The target was a general stress protein from Bacteroidota, with the sequence: MNWIPLTSENQLQEIITGSAEAPVMIFKHSTRCSISSTALSRLERNWNESEMAIKTVYLDLLAYRPVSAQIENLLHVEHQSPQAILIKNGKSIWDGSHYDIQYDAIKKALGK

The starting antibody Fv (chains numbered sequentially, with heavy- and light-chain residues prefixed H: and L: and target residues unprefixed) was: VH: QITLKESGPTLVKPTQTLTLTCTVSGFSLTDYAVHWIRQPPGKALEWLGVIDDKGGKYYNAAFMSRLTITKDNSKNQVVLTMNNMDPVDTATYYCARTGELGFAFAYWGQGTLVTVSS VL: DIQMTQSPSSLSASVGDRVTITCKASQDVVDYLAWYQQKPGKAPKLLIYDASSRATGVPDRFSGSGYGTDFTFTISSLQPEDIATYFCQQTKGLPFTFGQGTKLEIK

A model of the two together, with the target as the first chain:
């Protein structure tokens, strides 16, 4: 996987706008949390680039709290930590937290 | 060294409330979830529920009407409360931790046998 | 809920034998599967996670394989200390569910 770090609110706006051209997945990571590290590792291990050619974006929740707050405001998805949010056409079409963060769930949400 | 230890009563009468305490050492409850799992004698393990590092709680639907999991991060304690005990609830009760090994349970308490009998 | 079914329920083998136990999930669990060893009166011990990865300190004779719904646990050369009950567990999602176990005995 090729993670794009999300570090600003302006970058978040660009990502949401760009999701009209192609779907984007944001992974909200808590760097001190073993559940978050495990969820990330499971995504990376099972990610098939030939099936899933979408932009994958990484948010450090501890470092960028204002960006995390803006995700909830702009996408209308209740904050969870960890959380994966799939964005298409400027809207959240799927989100999962903790144990629900799975490659096959994201793939299914995209109709693949 | 990571340890978990269950403590509480070993004999409970039907209809009573069971309270078990898991005392942990070697890790912080603010970094790791703790799970409760039971094993009726001679039967499969049953997952009861979890309390996560942020205090979020998830329960097995089969038990959720009578199950409560709480914790005190400063005391390193996770508490299981199960109401309205029945003889079928006789089991060894474990607390366990997942971690860096996927969501598999790498660390278990020794378990405590709880007998529900008149 | 995802049901886990093990086969066989019990098995008897000689020291040095290759032992194979299977686990079938009622739904696709990808490779999110663990194997445990449990000796009488003791807590389970994690042997295999993510279908094929050995946990720390677990001898090389223990291995796992599989993907999706069908999983295999193997002891390549049975040792006397391997007498135990073995369980699979899906680690895909909540509620976590376990196989009913396979009781392994030495002939």
């Amino acid at each position: 996987m090729n993670w794009i770090p999300l570090t600003s609110e302006n970058q978040l706006q660009e990502i949401i706008t760009g999701s009209a051209e192609a779907p984007v997945m944001i992974f909200k990571h808590s760097t001190r949390c073993s559940i978050s590290s495990t969820a990330l590792s499971r995504l990376e291990r099972n990610w098939n680039e030939s099936e899933m050619a979408i932009k994958t974006v990484y948010l450090d929740l501890l470092a960028y709290r204002p960006v995390s707050a803006q995700i909830e405001n702009l996408l209308h998805v209740e904050h969870q930590s960890p959380q994966a949010i799939l964005i298409k056409n400027g809207k959240s079409i799927w989100d999962g937290s903790h144990y629900d963060i799975q490659y096959d769930a994201i793939k299914k949400a995209l109709g693949k | 060294q990571i340890t978990l230890k269950e403590s509480g009563p070993t004999l409970v009468k039907p209809t009573q409330t069971l309270t078990l305490t898991c005392t942990v050492s070697g890790f912080s409850l603010t970094d790791y979830a703790v799970h409760w799992i039971r094993q009726p004698p001679g039967k499969a393990l049953e997952w009861l529920g979890v309390i996560d590092d942020k205090g979020g709680k998830y329960y097995n639907a089969a038990f959720m009407s009578r199950l409560t999991i709480t914790k005190d991060n400063s005391k390193n304690q996770v508490v299981l409360t199960m109401n309205n005990m029945d003889p079928v609830d006789t089991a060894t009760y474990y607390c366990a931790r997942t971690g860096e090994l996927g969501f598999a349970f790498a660390y278990w308490g020794q378990g405590t046998l709880v007998t529900v009998s008149s | 809920d995802i049901q886990m079914t093990q086969s066989p329920s019990s098995l008897s083998a000689s020291v040095g034998d290759r032992v194979t136990i299977t686990c079938k999930a009622s739904q696709d669990v990808v490779d999110y599967l663990a194997w445990y060893q449990q000796k009488p009166g003791k807590a389970p011990k994690l042997l295999i996670y993510d279908a094929s990865s050995r946990a720390t300190g677990v001898p090389d004779r223990f291995s796992g394989s599989g993907y999706g719904t069908d999983f295999t646990f193997t002891i390549s050369s049975l040792q006397p200390e391997d007498i135990a009950t073995y369980f699979c567990q899906q680690t895909k999602g909540l509620p976590f569910t376990f196989g009913q176990g396979t009781k392994l005995e030495i002939k």

All structures and outcomes described here were predicted computationally rather than measured, and real binding may differ.

The first design carried H:Y32I, and its predicted affinity was essentially unchanged from that of the starting Fv, which remained the reference. H:Tyr32 had rested against Ser34 of the target, whereas isoleucine only grazed it, suggesting that the aromatic contact contributed little.

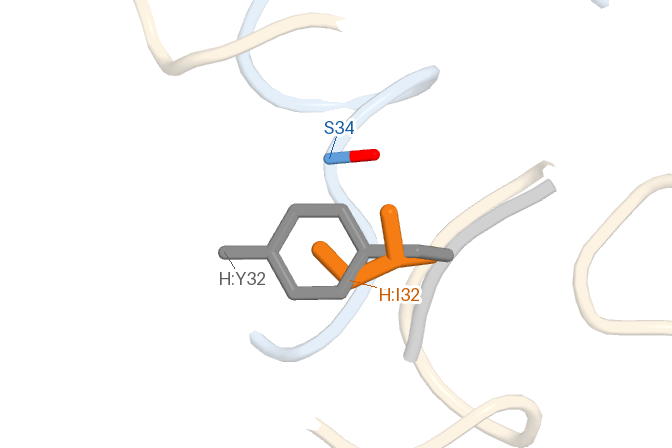
H:Y32I beside target Ser34, with the old side chain in gray, the new one in orange and the target's residues in blue. These views use one predicted model apiece and draw its polar contacts as dashes; the discussion ignores those that don't recur across predictions.

H:Y32Q also came out about level in the prediction. Glutamine exchanged the ring's packing for a hydrogen bond to Ser34, and elsewhere L:Asp28 no longer lay near the similarly charged Asp104. These changes brought no net advantage, so the tyrosine was kept.

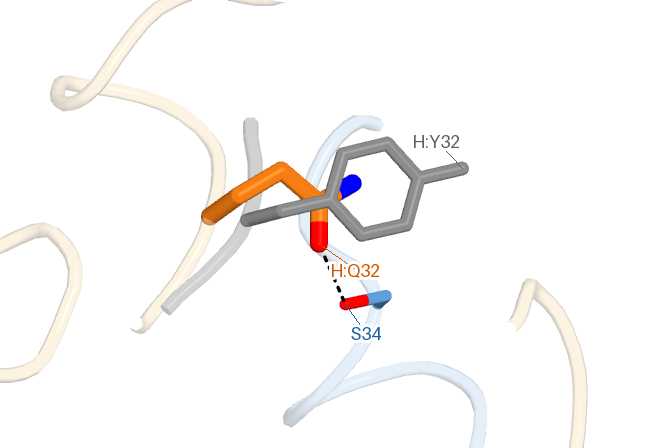
H:Y32Q, shown with target Ser34.

With L:K92L/G93K, in CDR-L3, predicted affinity fell sharply. L:Lys92 had formed a salt bridge with Asp104, lain against Gln102 and made backbone hydrogen bonds to Arg42 and Gln102, while L:Gly93 had only brushed Gln102. The mutant could not be placed reliably on the target. Loss of the charge pair was a plausible cause, but the two mutations were not separated.

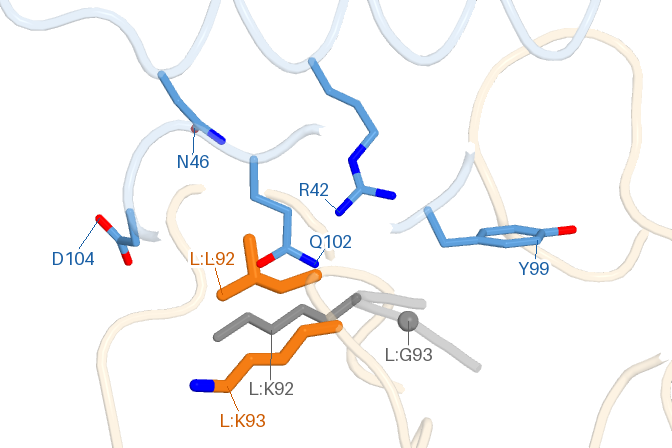
L:K92L/G93K, with target Arg42, Asn46, Tyr99, Gln102 and Asp104.

The CDR-H2 mutation H:V50I underperformed severely in silico. Valine had made only marginal contact with Tyr99, and the isoleucine design gave no dependable model of the complex. There may have been no room for an extra methyl group, although so faint a contact did not itself explain the loss.

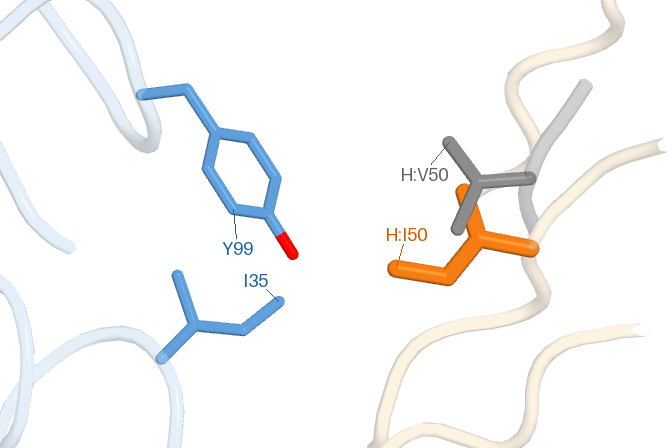
H:V50I, with target Ile35 and Tyr99.

H:K54E, in the same loop, came out far ahead in the prediction and became the reference. Lysine had packed against Ser81, which glutamate scarcely reached, and the close approach of L:Asp28 to Asp104 disappeared. That separation had also accompanied H:Y32Q without benefit. A likelier explanation was electrostatic, since replacing a positive charge with a negative one should suit a site bearing Arg32, Arg42 and Arg45.

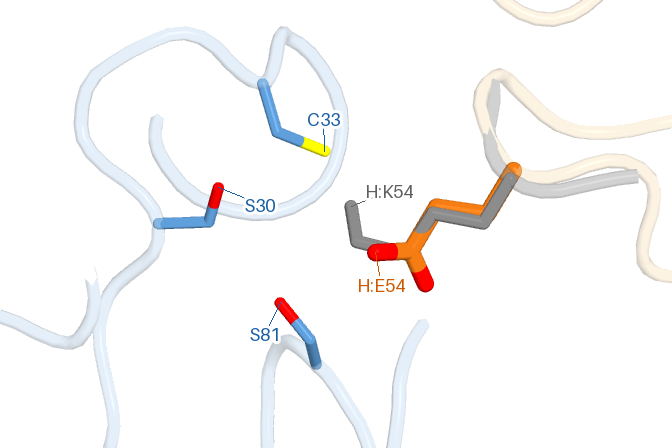
H:K54E, with target Ser30, Cys33 and Ser81.

On this background, H:D31E raised the predicted affinity and was carried forward. In the reference, H:Asp31 of CDR-H1 had formed a salt bridge with Arg32 and a main-chain hydrogen bond with the backbone of Ser34. Glutamate packed against Arg32 in place of the salt bridge, and both retained and extended the backbone hydrogen bonding to Ser34. Its greater length may have let the loop settle more favorably while keeping a negative charge near the arginine.

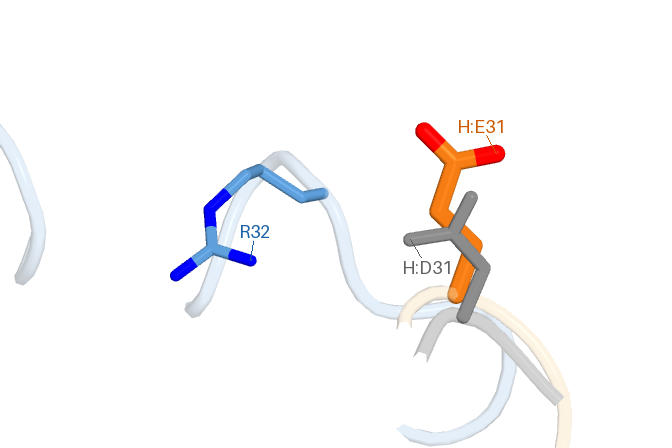
H:D31E, shown with target Arg32.

The design combining H:F103H/L:F96V fell far behind in the prediction. H:Phe103 of CDR-H3 had nestled among Ile35, Thr38, Arg42 and Tyr99, and L:Phe96 had also leaned on Tyr99. No trustworthy binding geometry emerged for the mutant. A polar imidazole and a short valine presumably covered this surface less well than the phenyl rings, though their individual effects were unknown.

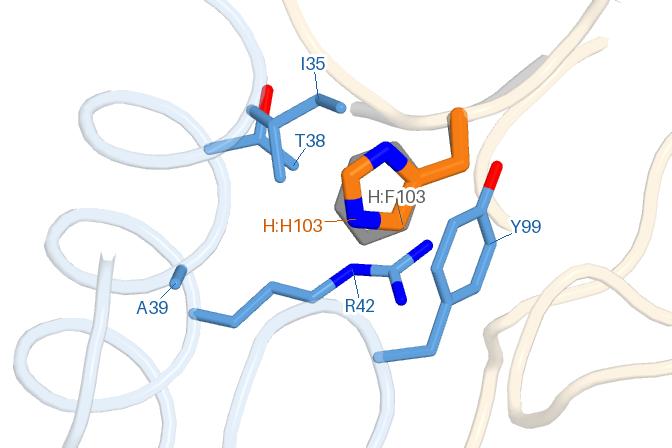
H:F103H, with target Ile35, Thr38, Ala39, Arg42 and Tyr99.

For H:D53Y, predicted affinity was much lower. The CDR-H2 aspartate had packed against Cys33. Tyrosine kept that contact, reached Ile35 and hydrogen-bonded with Ser81, including its backbone. These richer contacts did not account for the result, which may instead have reflected the lost negative charge or the cost of accommodating a bulky ring.

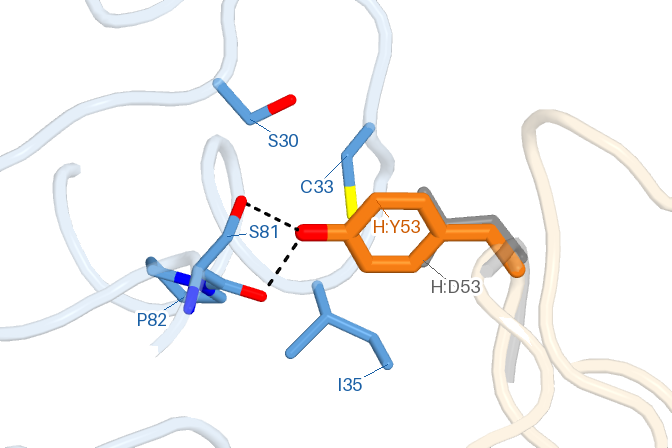
H:D53Y, with target Ser30, Cys33, Ile35, Ser81 and Pro82.

In CDR-L1, L:D31F caused a steep fall in predicted affinity. L:Asp31 had formed a salt bridge with Arg45, an interaction unavailable to phenylalanine. The mutant's position on the target was too uncertain for new contacts to be assigned.

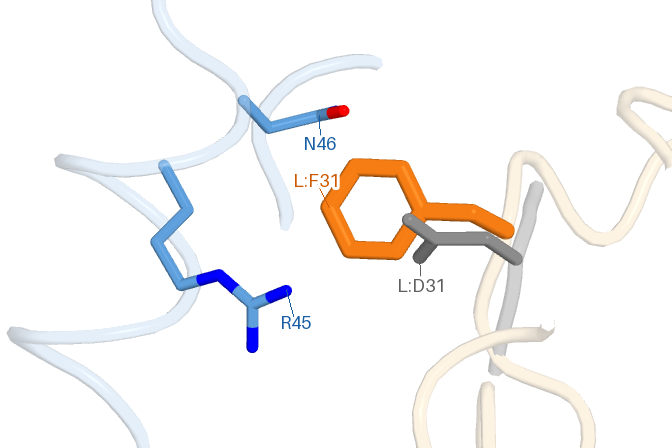
L:D31F, with target Arg45 and Asn46.

L:D31N likewise underperformed by a wide margin in silico. Asparagine made a hydrogen bond to Asn46 instead of the salt bridge to Arg45, while H:Ala33 gained contact with Ile35. Because the amide is nearly the same size as aspartate, the two designs together pointed to charge as the important property here.

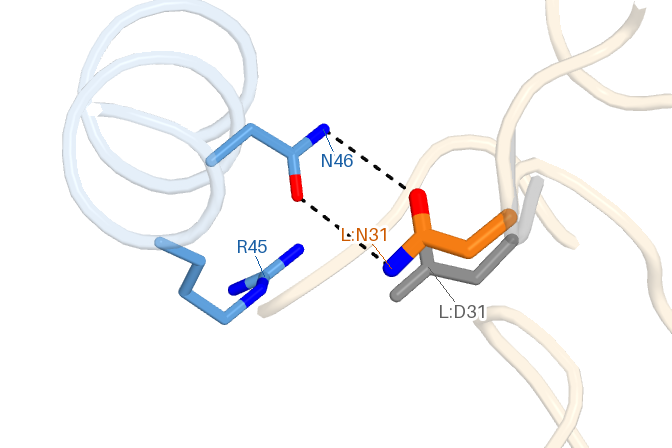
L:D31N, with target Arg45 and Asn46.

The pair H:A33D/L:G93F came out far behind the reference in the prediction. H:Ala33 had only skimmed Ser34, Ile35 and Tyr99, whereas aspartate pressed against Ile35 and hydrogen-bonded to Tyr99. Phenylalanine lay against Gln102, which glycine had hardly reached. H:His35 gained a hydrogen bond to Tyr99 and H:Asp52 packed against His98, but the backbone hydrogen bond from L:Lys92 to Arg42 was lost. Either mutation could have been responsible for the decline.

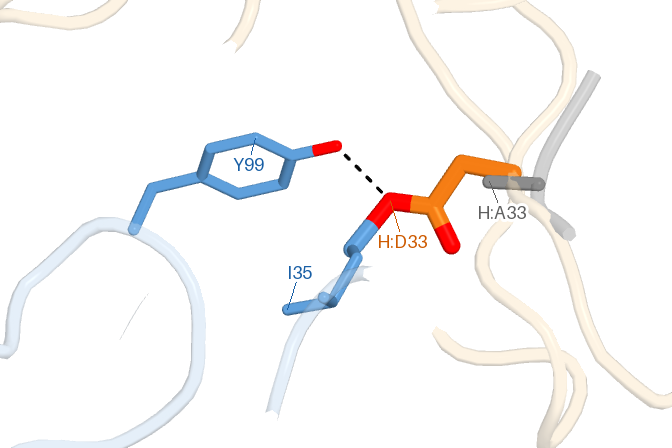
H:A33D, with target Ile35 and Tyr99.

Tested alone, H:A33D lowered predicted affinity, though less than the pair had. Aspartate packed against Ile35 and Tyr99 and hydrogen-bonded to the latter. H:His35 and H:Asp52 gained contacts with Tyr99 and His98, respectively, while H:Tyr58 lost its hydrogen bond to His98. Burying a carboxylate beside hydrophobic Ile35 may have cost more than the new contacts returned. The comparison also implied that L:G93F had added to the earlier loss.

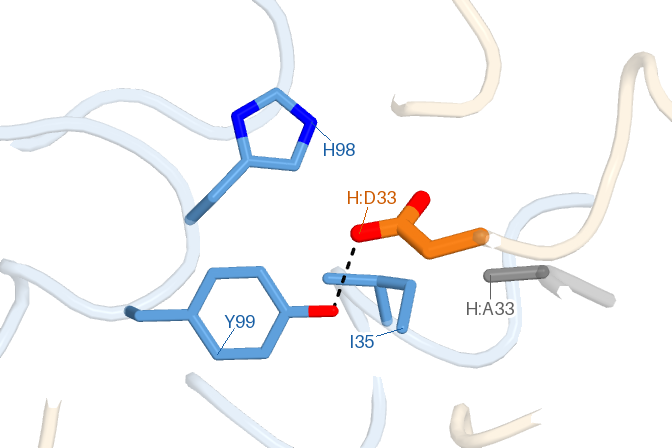
H:A33D, with target Ile35, His98 and Tyr99.

L:G93R underperformed the reference in silico. Like glycine, arginine made only glancing contact with Gln102, and it approached Asp104 without forming a salt bridge. Together with the lysine and phenylalanine designs, this suggested that CDR-L3 benefited from the small size or backbone freedom of glycine.

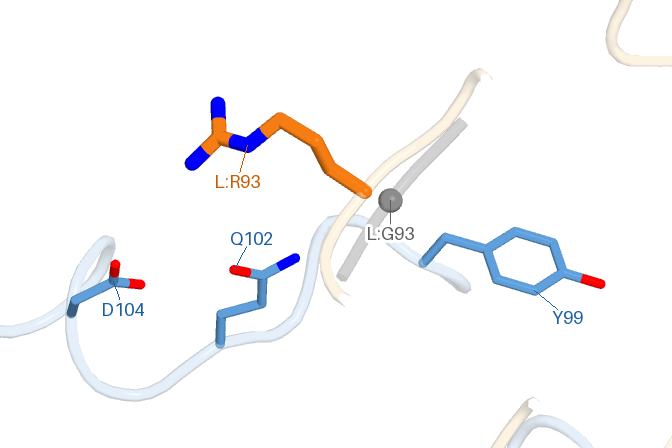
L:G93R, with target Tyr99, Gln102 and Asp104.

When H:Y32G/Y58D was introduced, predicted affinity fell greatly. Neither new residue kept a persistent contact with the target, so the packing of H:Tyr32 against Ser34 and the hydrogen bond from H:Tyr58 to His98 both vanished. The salt bridge between L:Lys92 and Asp104 was also lost, although H:Ala33 gained contact with Ile35 and H:Phe103 with Ala39. The earlier tolerance at H:Tyr32 cast suspicion on H:Y58D, but glycine could also have loosened CDR-H1.

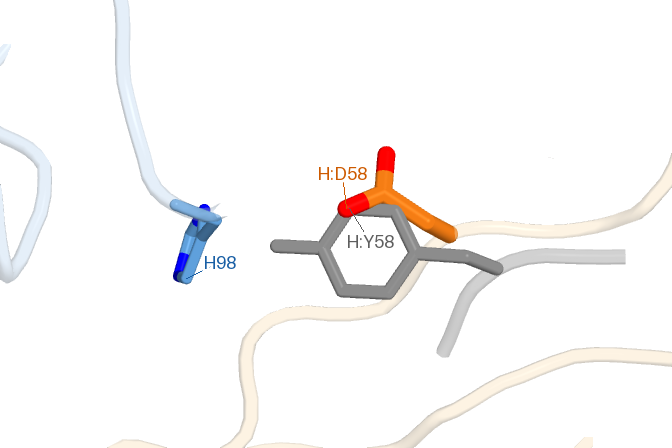
H:Y58D, shown with target His98.

H:Y58F/G102S outperformed the reference in silico, and both mutations were retained. Phenylalanine packed against His98 instead of hydrogen-bonding to it, while serine, like glycine before it, merely grazed Thr38. The neighboring H:Leu101 now rested on Ser37 and Ser41, and H:Glu31 gave up part of its backbone hydrogen bonding to Ser34. The gain could have come from ring packing, a better-seated CDR-H3 or both.

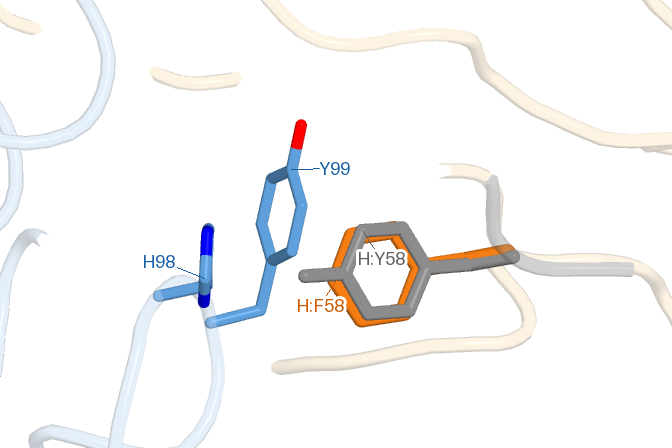
H:Y58F, with target His98 and Tyr99.

Against this new reference, H:F58L/L:F96Y had a lower predicted affinity. Leucine lay against Tyr99 rather than His98, and L:Tyr96 kept little of the contact that phenylalanine had made with Tyr99. L:Lys92 gained a hydrogen bond to Gln102 but lost its backbone bond to Arg42. Poorer aromatic packing at either mutated position could have explained the decline.

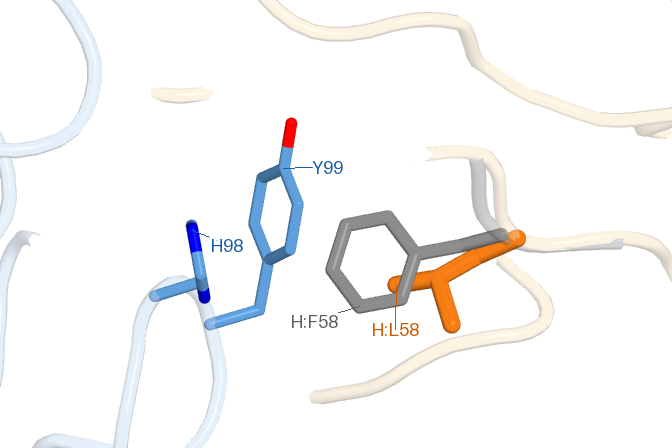
H:F58L, with target His98 and Tyr99.

H:S102H left predicted affinity about where it was, and serine stayed in the reference. Both residues touched Thr38 only lightly, consistent with a side chain that contributed little directly to the interface.

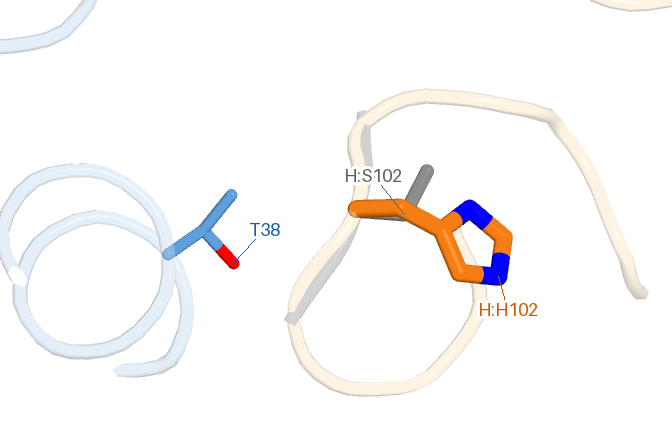
H:S102H, shown with target Thr38.

The design bearing H:D53I/F58I came out far behind in the prediction. H:Ile53 preserved the packing against Cys33, but H:Ile58 lost His98 and only brushed Tyr99. Packing also disappeared between H:Glu31 and Arg32 and between H:Leu101 and Ser41, while hydrogen bonds were gained from the H:Glu31 backbone to Ser34 and from H:His35 to Tyr99. Removing an acid and an aromatic ring echoed earlier losses at these positions, although neither mutation was isolated.

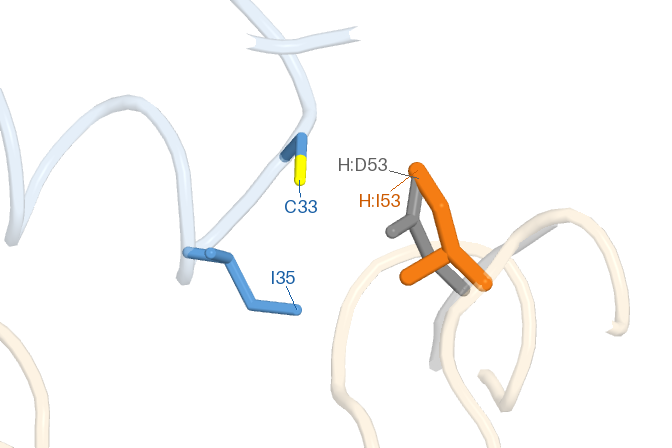
H:D53I, with target Cys33 and Ile35.

The best design overall therefore carried H:D31E/K54E/Y58F/G102S with an unchanged light chain. Its predicted affinity was far higher than that of the starting Fv, and its interface was modelled with confidence. Its sequence was: VH: QITLKESGPTLVKPTQTLTLTCTVSGFSLTEYAVHWIRQPPGKALEWLGVIDDEGGKFYNAAFMSRLTITKDNSKNQVVLTMNNMDPVDTATYYCARTGELSFAFAYWGQGTLVTVSS VL: DIQMTQSPSSLSASVGDRVTITCKASQDVVDYLAWYQQKPGKAPKLLIYDASSRATGVPDRFSGSGYGTDFTFTISSLQPEDIATYFCQQTKGLPFTFGQGTKLEIK

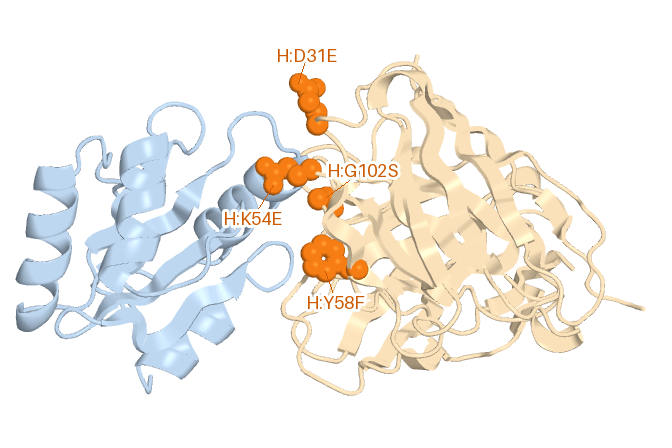
The whole final complex, with the target in pale blue, the binder in pale orange and the side chains that differ from the start as orange spheres.

Taken together, the predictions favored a binder with aromatic packing at the center of the site and acidic residues around it. In the best design, H:Phe103 covered Ile35, Thr38, Arg42 and Tyr99, with L:Leu94 and L:Phe96 also meeting Tyr99 and H:Leu101 lying on Ser37 and Ser41. His98 was held by a hydrogen bond from H:Asp52 and by the ring of H:Phe58. Aromatic side chains appeared preferable at H:58, H:103 and L:96, although all of this evidence came from paired mutations.

The predicted charge preferences were better isolated. They favored glutamate at H:31 beside Arg32, glutamate over lysine at H:54, aspartate over tyrosine at H:53, and aspartate at L:31, which joined L:Asp50 in pairing with Arg45. Opposite the acidic Asp104, the best design retained the positive L:Lys92, whose backbone also engaged Arg42 and Gln102.

H:32 accepted isoleucine or glutamine and H:102 accepted histidine, but light contact did not always mean freedom to mutate. The predictions disfavored enlarging H:Val50 or L:Gly93, placing an acid at H:33 beside Ile35, and neutralizing L:Asp31. Additional contacts were by themselves a poor guide to predicted affinity, which appeared to depend more on matching the target's charge and preserving a close fit around His98 and Tyr99.